# Side-chain changes in a minibinder against NHP2-like protein 1

A histidine set among the leucines and isoleucines of a surface helix marked the centre of the site on the target, NHP2-like protein 1. The binder was a 66-residue protein with two helices. Every structure here was computed, and every outcome was inferred from those structures without measurement.

Target sequence: MSFPLTSPRVTSCFPAGGSFLCPCGTGQETTEAGVMTEADVNPKAYPLADAHLTKKLLDLVQQSCNYKQLRKGANEATKTLNRGISEFIVMAADAEPLEIILHLPLLCEDKNVPYVFVRSKQALGRACGVSRPVIACSVTIKEGSQLKQQIQSIQQSIERLLV

Starting binder: QDELMRRLYAYMEAAPPVLAKVDKTGSTERYADEIEALRRAMLRIMRENSEEMLELRAAKRRRLHQ

In silico complex, binder last:
């Protein structure tokens, strides 16, 4: 017979001496809450832009719309990738369900097109100039674009995330 | 890789009517059955071709280091 450890009932409510919302004394449910995937973001939404890059992305998306270099929607984004006219792809990490757009990252990998997720489809919709959520969009190639430097800068920023 | 891309192209043949509806409305509730079918199809691809997907990303990372 092995010896039981001491302190069997003290572990039920807290780990060391604090009050927590989590374990109610039955703690078998892997109460190591931080151990499971903390969906800070859906892990399938990789890479995810941070707040700073997101602001730059959405501003450029809006400017691209003004210069007629933007295709809105997951279907339109797919078409631009197949035609080889996409500079980069932006997707929303809170698309429900996310899986319906996950062909886009894979197609981008195949076509060597930068791609990135932002957190909010609502914010992406506003940047696209529409009052509905947008789950994906594509900034397209335009010869002589006034946005060329900004697009190149964004592409470099996205590529640093993909390493 | 070959199987992954074949399945992705099949997905992309089925997806446009459904994605266009989602893109136009911003809502997935109205087309729940069609959306669920696409979701399941993509999940099957990801589950069954996961190593091929990782190889595709690894190949891109190698190109970025050239």
């Amino acid at each position: 017979m092995s010896f039981p450890l001491t302190s069997p009932r003290v572990t039920s409510c807290f780990p060391a001496g604090g009050s927590f919302l989590c374990p109610c004394g039955t703690g078998q449910e892997t109460t190591e809450a931080g151990v499971m995937t903390e969906a800070d973001v859906n892990p399938k939404a990789y890479p995810l832009a941070d707040a700073h890059l997101t602001k730059k992305l959405l501003d450029l998306v809006q400017q691209s719309c003004n210069y007629k270099q933007l295709r809105k929607g997951a279907n339109e984004a797919t078409k631009t990738l197949n035609r080889g006219i996409s500079e980069f792809i932006v997707m929303a990490a809170d698309a429900e369900p996310l899986e319906i757009i996950l062909h886009l990252p894979l197609l981008c990998e195949d076509k060597n097109v930068p791609y990135v997720f932002v957190r909010s489809k609502q914010a992406l919709g506003r940047a696209c100039g529409v009052s509905r959520p947008v789950i994906a969009c594509s900034v397209t190639i335009k010869e002589g674009s006034q946005l060329k430097q900004q697009i190149q800068s964004i592409q470099q920023s996205i590529e640093r995330l993909l390493v | 890789q070959d199987e992954l891309m074949r399945r992705l192209y099949a997905y992309m043949e089925a997806a446009p009517p459904v994605l266009a509806k989602v893109d136009k409305t911003g809502s997935t509730e109205r087309y729940a059955d069609e959306i669920e079918a696409l979701r399941r199809a993509m999940l099957r691809i990801m589950r069954e071709n996961s190593e091929e997907m990782l190889e595709l990303r690894a190949a891109k990372r190698r190109r970025l280091h050239q």

Binder Leu8, Tyr11, Met12 and Met42 surrounded that histidine, target His103. Binder Asp23, in helix 1, hydrogen-bonded to the backbone of target Ala74 and Asn75, while helix 2 ran from target Pro97 past Glu109. Each round mutated the baseline, meaning the best design so far, and was compared with it.

## Round 1: K24R and K60Y

With K24R and K60Y, the modelled interface improved greatly. In binder helix 2, Tyr60 kept the lysine's contact with target Glu109 and its hydrogen bond to the Val113 backbone, while adding packing against target Asn112, Tyr115 and Leu162. Binder Arg57 gained a salt bridge to target Glu109 and a hydrogen bond to Tyr115, and binder Arg61 bonded to target Tyr46. Binder position 24 merely retained its backbone bond to target Arg132, so the broad aromatic ring was the likelier contributor, though it was not tested alone. Both mutations entered the baseline.

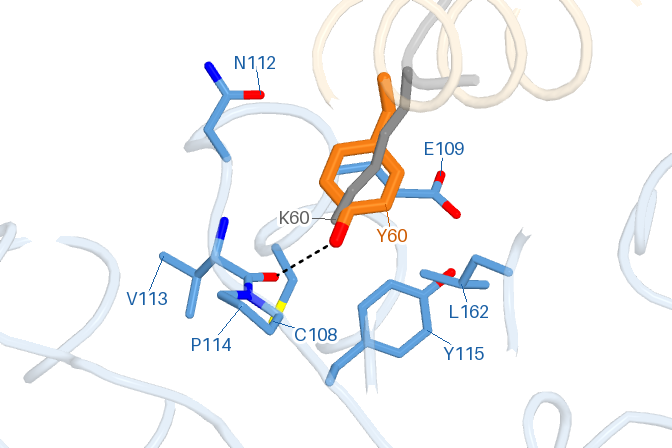
K60Y beside target Glu109, Asn112, Tyr115 and Leu162, with the old side chain gray, the new one orange and target residues blue. Each close-up shows one of several predicted models, with close polar atoms joined by dashes; the description keeps to bonds found in a majority of the models.

## Round 2: M46E and Y60R

M46E with Y60R was computed to be strongly unfavorable. Both helix 2 mutations traded packing for charge pairing: Glu46 formed a salt bridge with target Lys44 but left Leu102, and Arg60 formed one with target Glu109 but gave up the tyrosine's other contacts. Hydrogen bonds from binder Arg57 and Arg61 also disappeared. The new ion pairs apparently did not offset these losses, and the baseline stood.

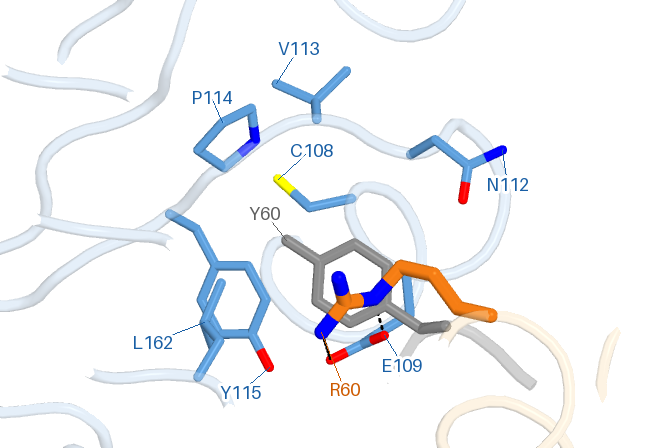
Y60R beside target Glu109, Asn112, Tyr115 and Leu162.

## Round 3: R24H and G26R

The pair R24H and G26R came out far behind in the prediction. The variant could not be placed reliably on the target, leaving its contacts unknown. In the baseline, binder Gly26 lay in the loop between the helices, grazing target Arg132 and Pro133. Arginine might have crowded that turn, but its effect could not be separated from that of R24H.

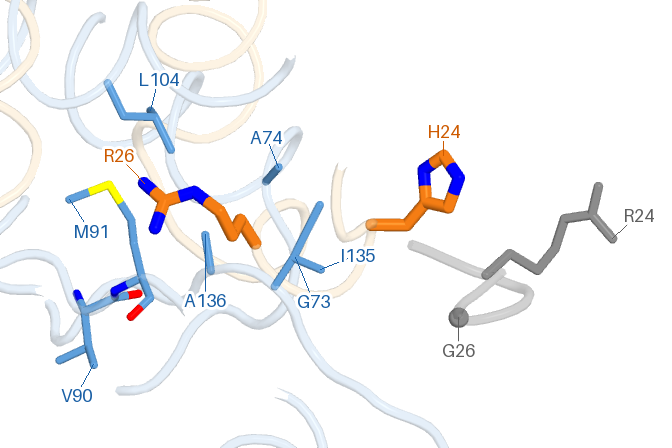
G26R and R24H laid onto the baseline pose, with target Gly73, Ala74 and Ile135.

## Round 4: M12E, L54A and Y60R

Together, M12E, L54A and Y60R were predicted to be deleterious. In binder helix 1, Glu12 gained a hydrogen bond to target Asn82 but lost the methionine's contact with His103 and put a charge against nonpolar Leu107. Binder Arg60 paired with target Glu109 while binder Arg57 lost that salt bridge, suggesting competition for one carboxylate. Binder position 54 stayed clear of the interface.

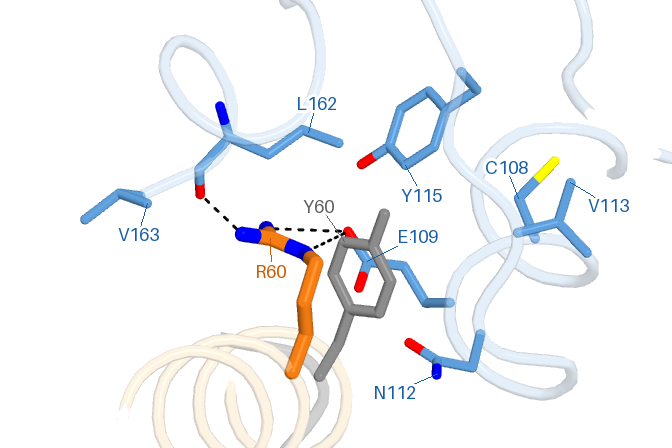
Y60R with target Glu109, Tyr115, Leu162 and Val163.

## Round 5: L43F and L56P

The modelled interface deteriorated sharply with L43F and L56P. Binder Leu43 had rested against target Glu99, and binder Leu56 against target Leu106, Glu109 and Asp110; neither replacement held a lasting contact. The binder shifted, and its Tyr60 lost target Glu109, Asn112 and Val113. Proline lacks the amide hydrogen that a helix needs, so distortion of helix 2 was a plausible cause.

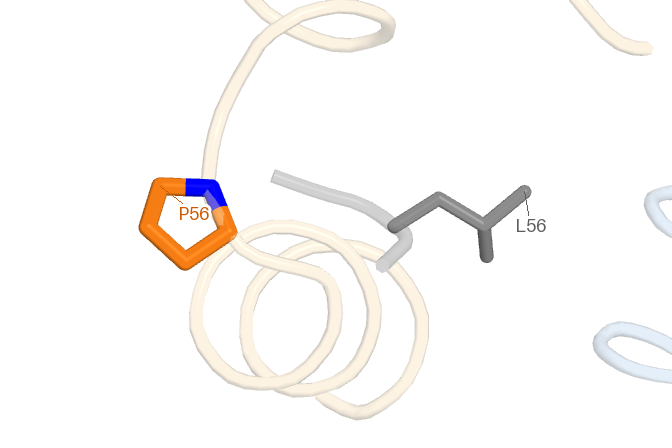
L56P with the old binder laid onto the new pose and no target residue near enough to draw.

## Round 6: V22W and M53Y

V22W and M53Y were predicted to be highly damaging as a pair. Binder Val22 had only brushed target Ile100 and Ile135, whereas tryptophan pressed against Lys121, Pro133 and Ile135. Nearby, binder Arg24 and Thr28 lost their hydrogen bonds to target Arg132 and Glu96, respectively, suggesting that the bulky ring displaced the turn. Binder Tyr53 lay against target Leu106, as methionine had.

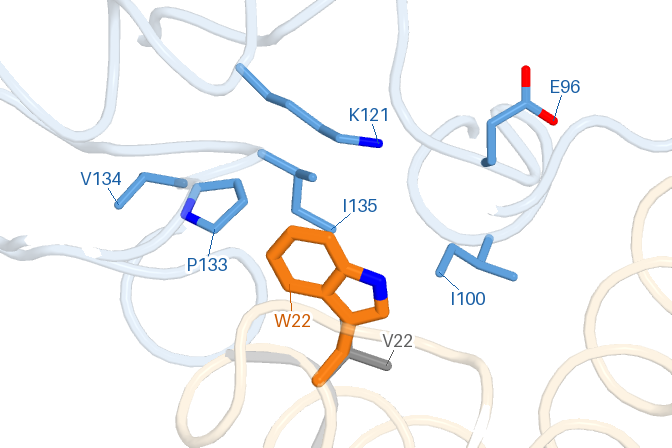
V22W among target Ile100, Lys121, Pro133 and Ile135.

## Round 7: L54A and Y60R

L54A with Y60R was computed to be unfavorable. Binder Arg60 reached target Glu109 and Leu162 but lacked the tyrosine's packing on Asn112 and Tyr115, and binder Arg57 again lost its salt bridge. Since position 54 lay outside the interface, Y60R was the more probable cause. The comparison with round 4 showed that a decline did not require M12E.

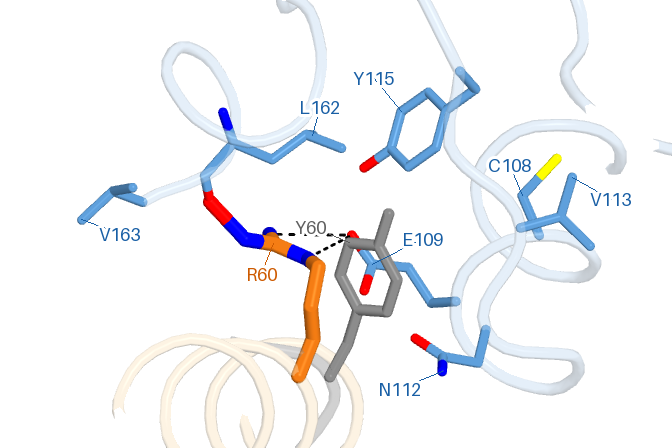
Y60R near target Glu109, Asn112, Tyr115 and Leu162.

## Round 8: I35V and N49L

The variant carrying I35V and N49L came out far behind in the prediction. In binder helix 2, the shorter Val35 kept target Pro97 but no longer reached Ile100, while binder Leu49 made a new, glancing contact with target Leu106. Binder Met5, Met12 and Met46 lost target Asp110, Thr78 and Lys44, respectively. These scattered losses did not reveal which mutation was responsible.

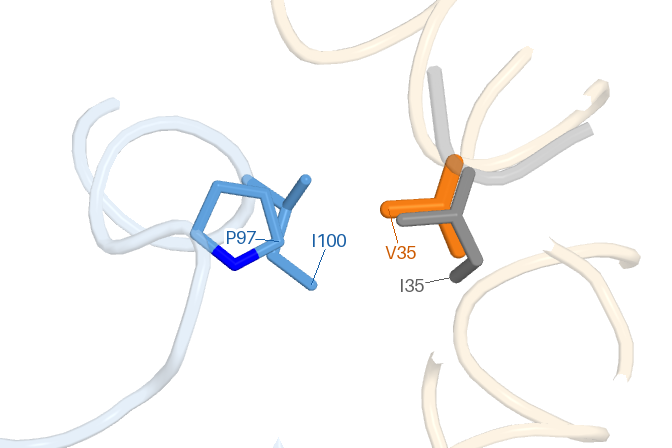
I35V beside target Pro97 and Ile100.

## Round 9: I35L and Y60E

Combining I35L and Y60E was predicted to be severely deleterious. Binder Leu35 preserved the packing on target Pro97 and Ile100, but binder Glu60 retained only faint contact with target Glu109 and Asn112. Loss of the ring and repulsion between the two glutamates offered a likely explanation. Farther away, binder Leu19 also slipped off target Ala74 and Asn75.

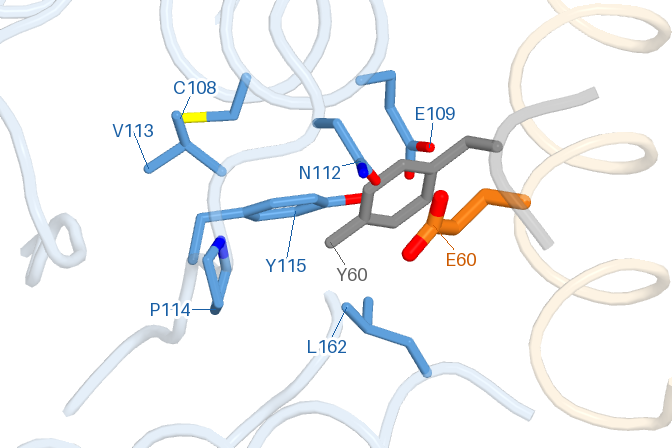
Y60E with target Glu109, Asn112, Tyr115 and Leu162.

## Round 10: D23P and Y60F

D23P and Y60F together were computed to be very unfavorable, and no dependable model of the complex emerged. Proline could not reproduce the side-chain hydrogen bonds from binder Asp23 to the backbone of target Ala74 and Asn75. Phenylalanine kept the ring at binder position 60 but lacked the hydroxyl that presumably bonded to target Val113. Either loss could have mattered.

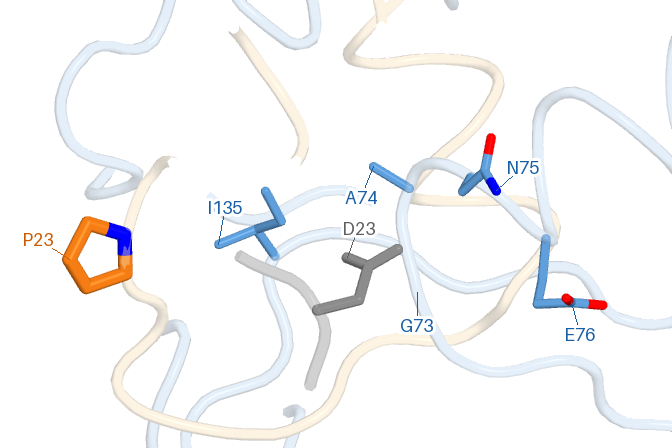
D23P laid onto the baseline pose, near target Gly73, Ala74 and Asn75.

## Round 11: D2S and I35V

D2S with I35V was predicted to be beneficial, and both mutations joined the baseline. Binder position 2 had no stable target contact before or after. Binder Val35 again released target Ile100, while binder Thr28 gained packing on target Pro97. These small changes did not clearly explain the gain, but they suggested that the decline in round 8 arose from N49L or from that particular combination.

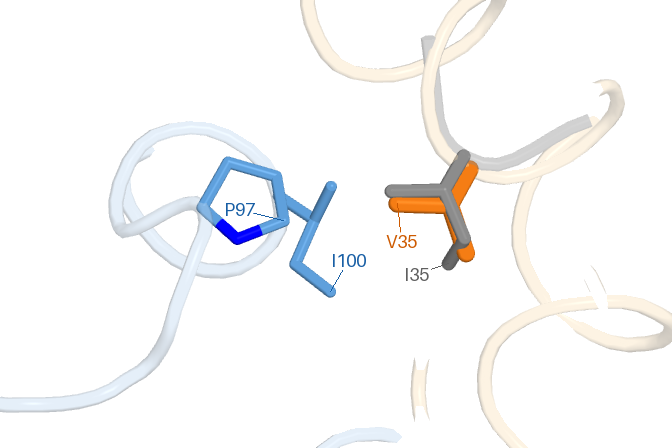
I35V with target Pro97 and Ile100.

## Round 12: R57L and Y60R

With R57L and Y60R, the modelled interface deteriorated. Binder Leu57 still touched target Glu109 but could form neither the salt bridge to it nor the hydrogen bond to Tyr115. Binder Arg60 took over the ion pair, yet lost target Asn112 and the bond to Val113. Competition between arginines therefore seemed insufficient to explain why Y60R variants fell behind; the missing tyrosine contacts were common to all.

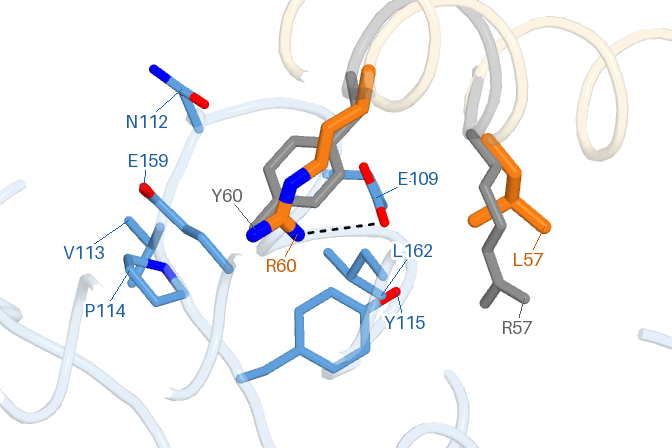
Y60R and R57L beside target Glu109, Asn112, Tyr115 and Leu162.

## Round 13: V22K, R57F and R63H

The combination of V22K, R57F and R63H was predicted to be highly damaging, and the binder's placement was uncertain. V22K introduced a charge near nonpolar target Ile135, R57F removed a partner of target Glu109 and Tyr115, and R63H shortened a side chain that had bonded to target Asn112 and the Glu109 backbone. Any of these might have contributed.

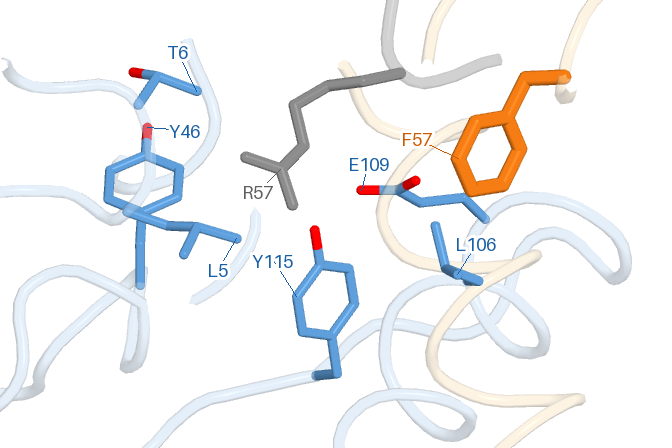
R57F laid onto the baseline pose, among target Tyr46, Leu106, Glu109 and Tyr115.

## Round 14: R39H and L43G

R39H with L43G was predicted to be neutral, so the baseline was retained. In binder helix 2, His39 kept the arginine's packing on target Pro97 and Glu99 and added a hydrogen bond to Glu99. Binder Gly43 lost the leucine's contact with that glutamate. The effects may have cancelled, or both may have been small.

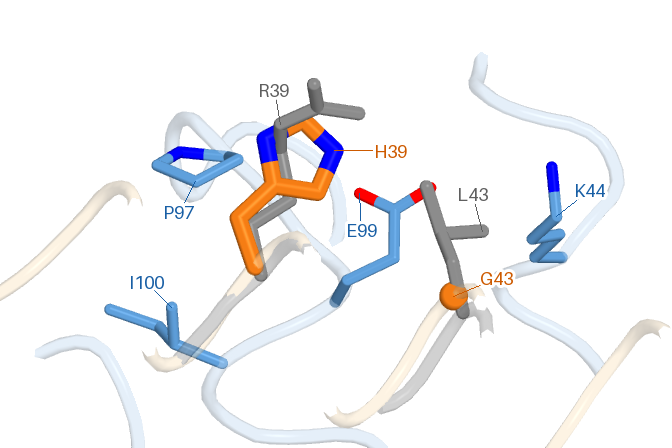
R39H and L43G near target Lys44, Pro97, Glu99 and Ile100.

## Round 15: D23F and M42Q

D23F plus M42Q came out far behind in the prediction, with no trustworthy arrangement of the two chains. Phenylalanine, like proline earlier, removed the carboxylate facing the backbone of target Ala74 and Asn75. Glutamine put a polar amide where binder Met42 had nestled among target Glu99, Leu102 and His103. Both were plausible liabilities, and neither was isolated.

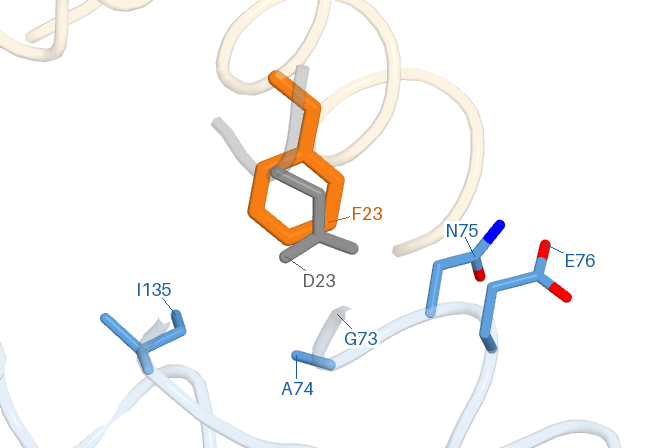
D23F laid onto the baseline pose, beside target Gly73, Ala74 and Asn75.

## Round 16: G26E and R39F

The pair G26E and R39F was computed to be strongly unfavorable. The model was too uncertain to supply new contacts. Binder position 39, against target Pro97 and Glu99, had accepted histidine, whereas both variants replacing binder Gly26 had lost a defined pose. This hinted that the loop needed glycine's small size or flexibility, without excluding harm from phenylalanine.

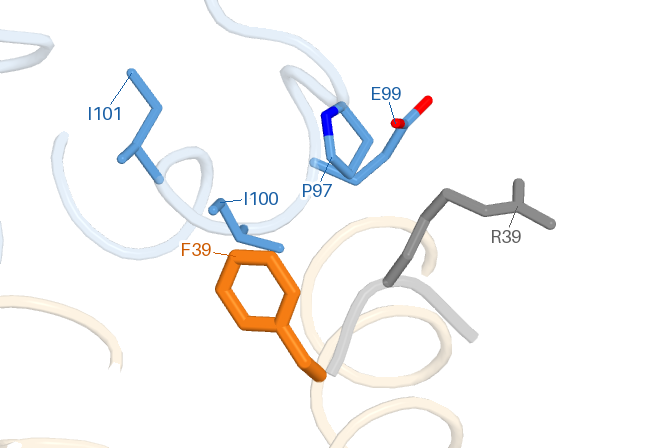
R39F laid onto the baseline pose, with target Pro97, Glu99 and Ile100.

## Round 17: P16A, M46E and E51D

P16A, M46E and E51D were together predicted to be advantageous and were carried forward. Binder Glu46 exchanged packing on target Lys44 and Leu102 for a salt bridge with Lys44, this time with binder Tyr60 in place, unlike in round 2. Binder Ala16 skimmed target Asn75 as proline had, but may have steadied helix 1, and binder position 51 remained outside the interface. The gain came despite lost hydrogen bonds from binder Arg57 and Arg61 and could not be assigned to one mutation.

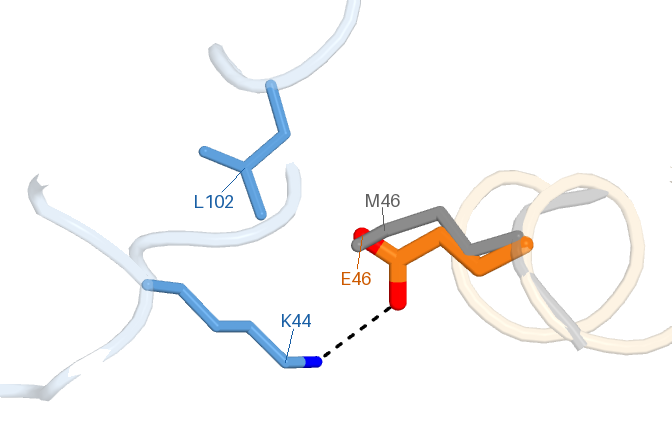
M46E beside target Lys44 and Leu102.

## What the predictions favored

The best design came from round 17. It carried D2S, P16A, K24R, I35V, M46E, E51D and K60Y, and came out far ahead of the starting binder in the prediction.

Final binder: QSELMRRLYAYMEAAAPVLAKVDRTGSTERYADEVEALRRAMLRIERENSDEMLELRAAYRRRLHQ

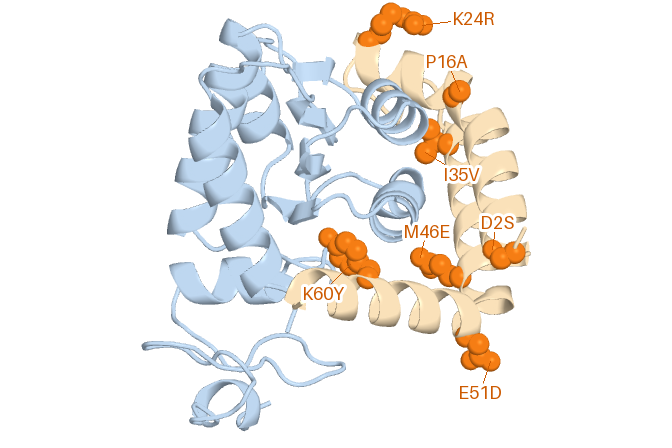
The final complex, with the target pale blue, the binder pale orange and side chains that differ from the start as orange spheres.

The predictions favored binders that kept a largely nonpolar face, formed by Leu8, Tyr11, Met12, Leu19, Met42, Met53 and Leu56, over target Ile100, His103, Leu106 and Leu107. At one end, they favored the short carboxylate of binder Asp23 against the backbone of target Ala74 and Asn75, with a compact residue at binder position 22 and glycine at 26. At the other, they favored binder Tyr60, which combined aromatic packing with a hydrogen bond to target Val113, and binder Arg57 paired with target Glu109. Valine at binder position 35 and glutamate at 46, facing target Lys44, fared well only in some combinations.

Because mutations always came in groups, these preferences remained inferences. The features to avoid, as the predictions suggested, were proline within helix 2, bulk or added charge at binder positions 22 and 26, polar substitutions at binder Met12 and Met42, loss of binder Asp23, and a charged side chain in place of binder Tyr60, even one that formed a salt bridge.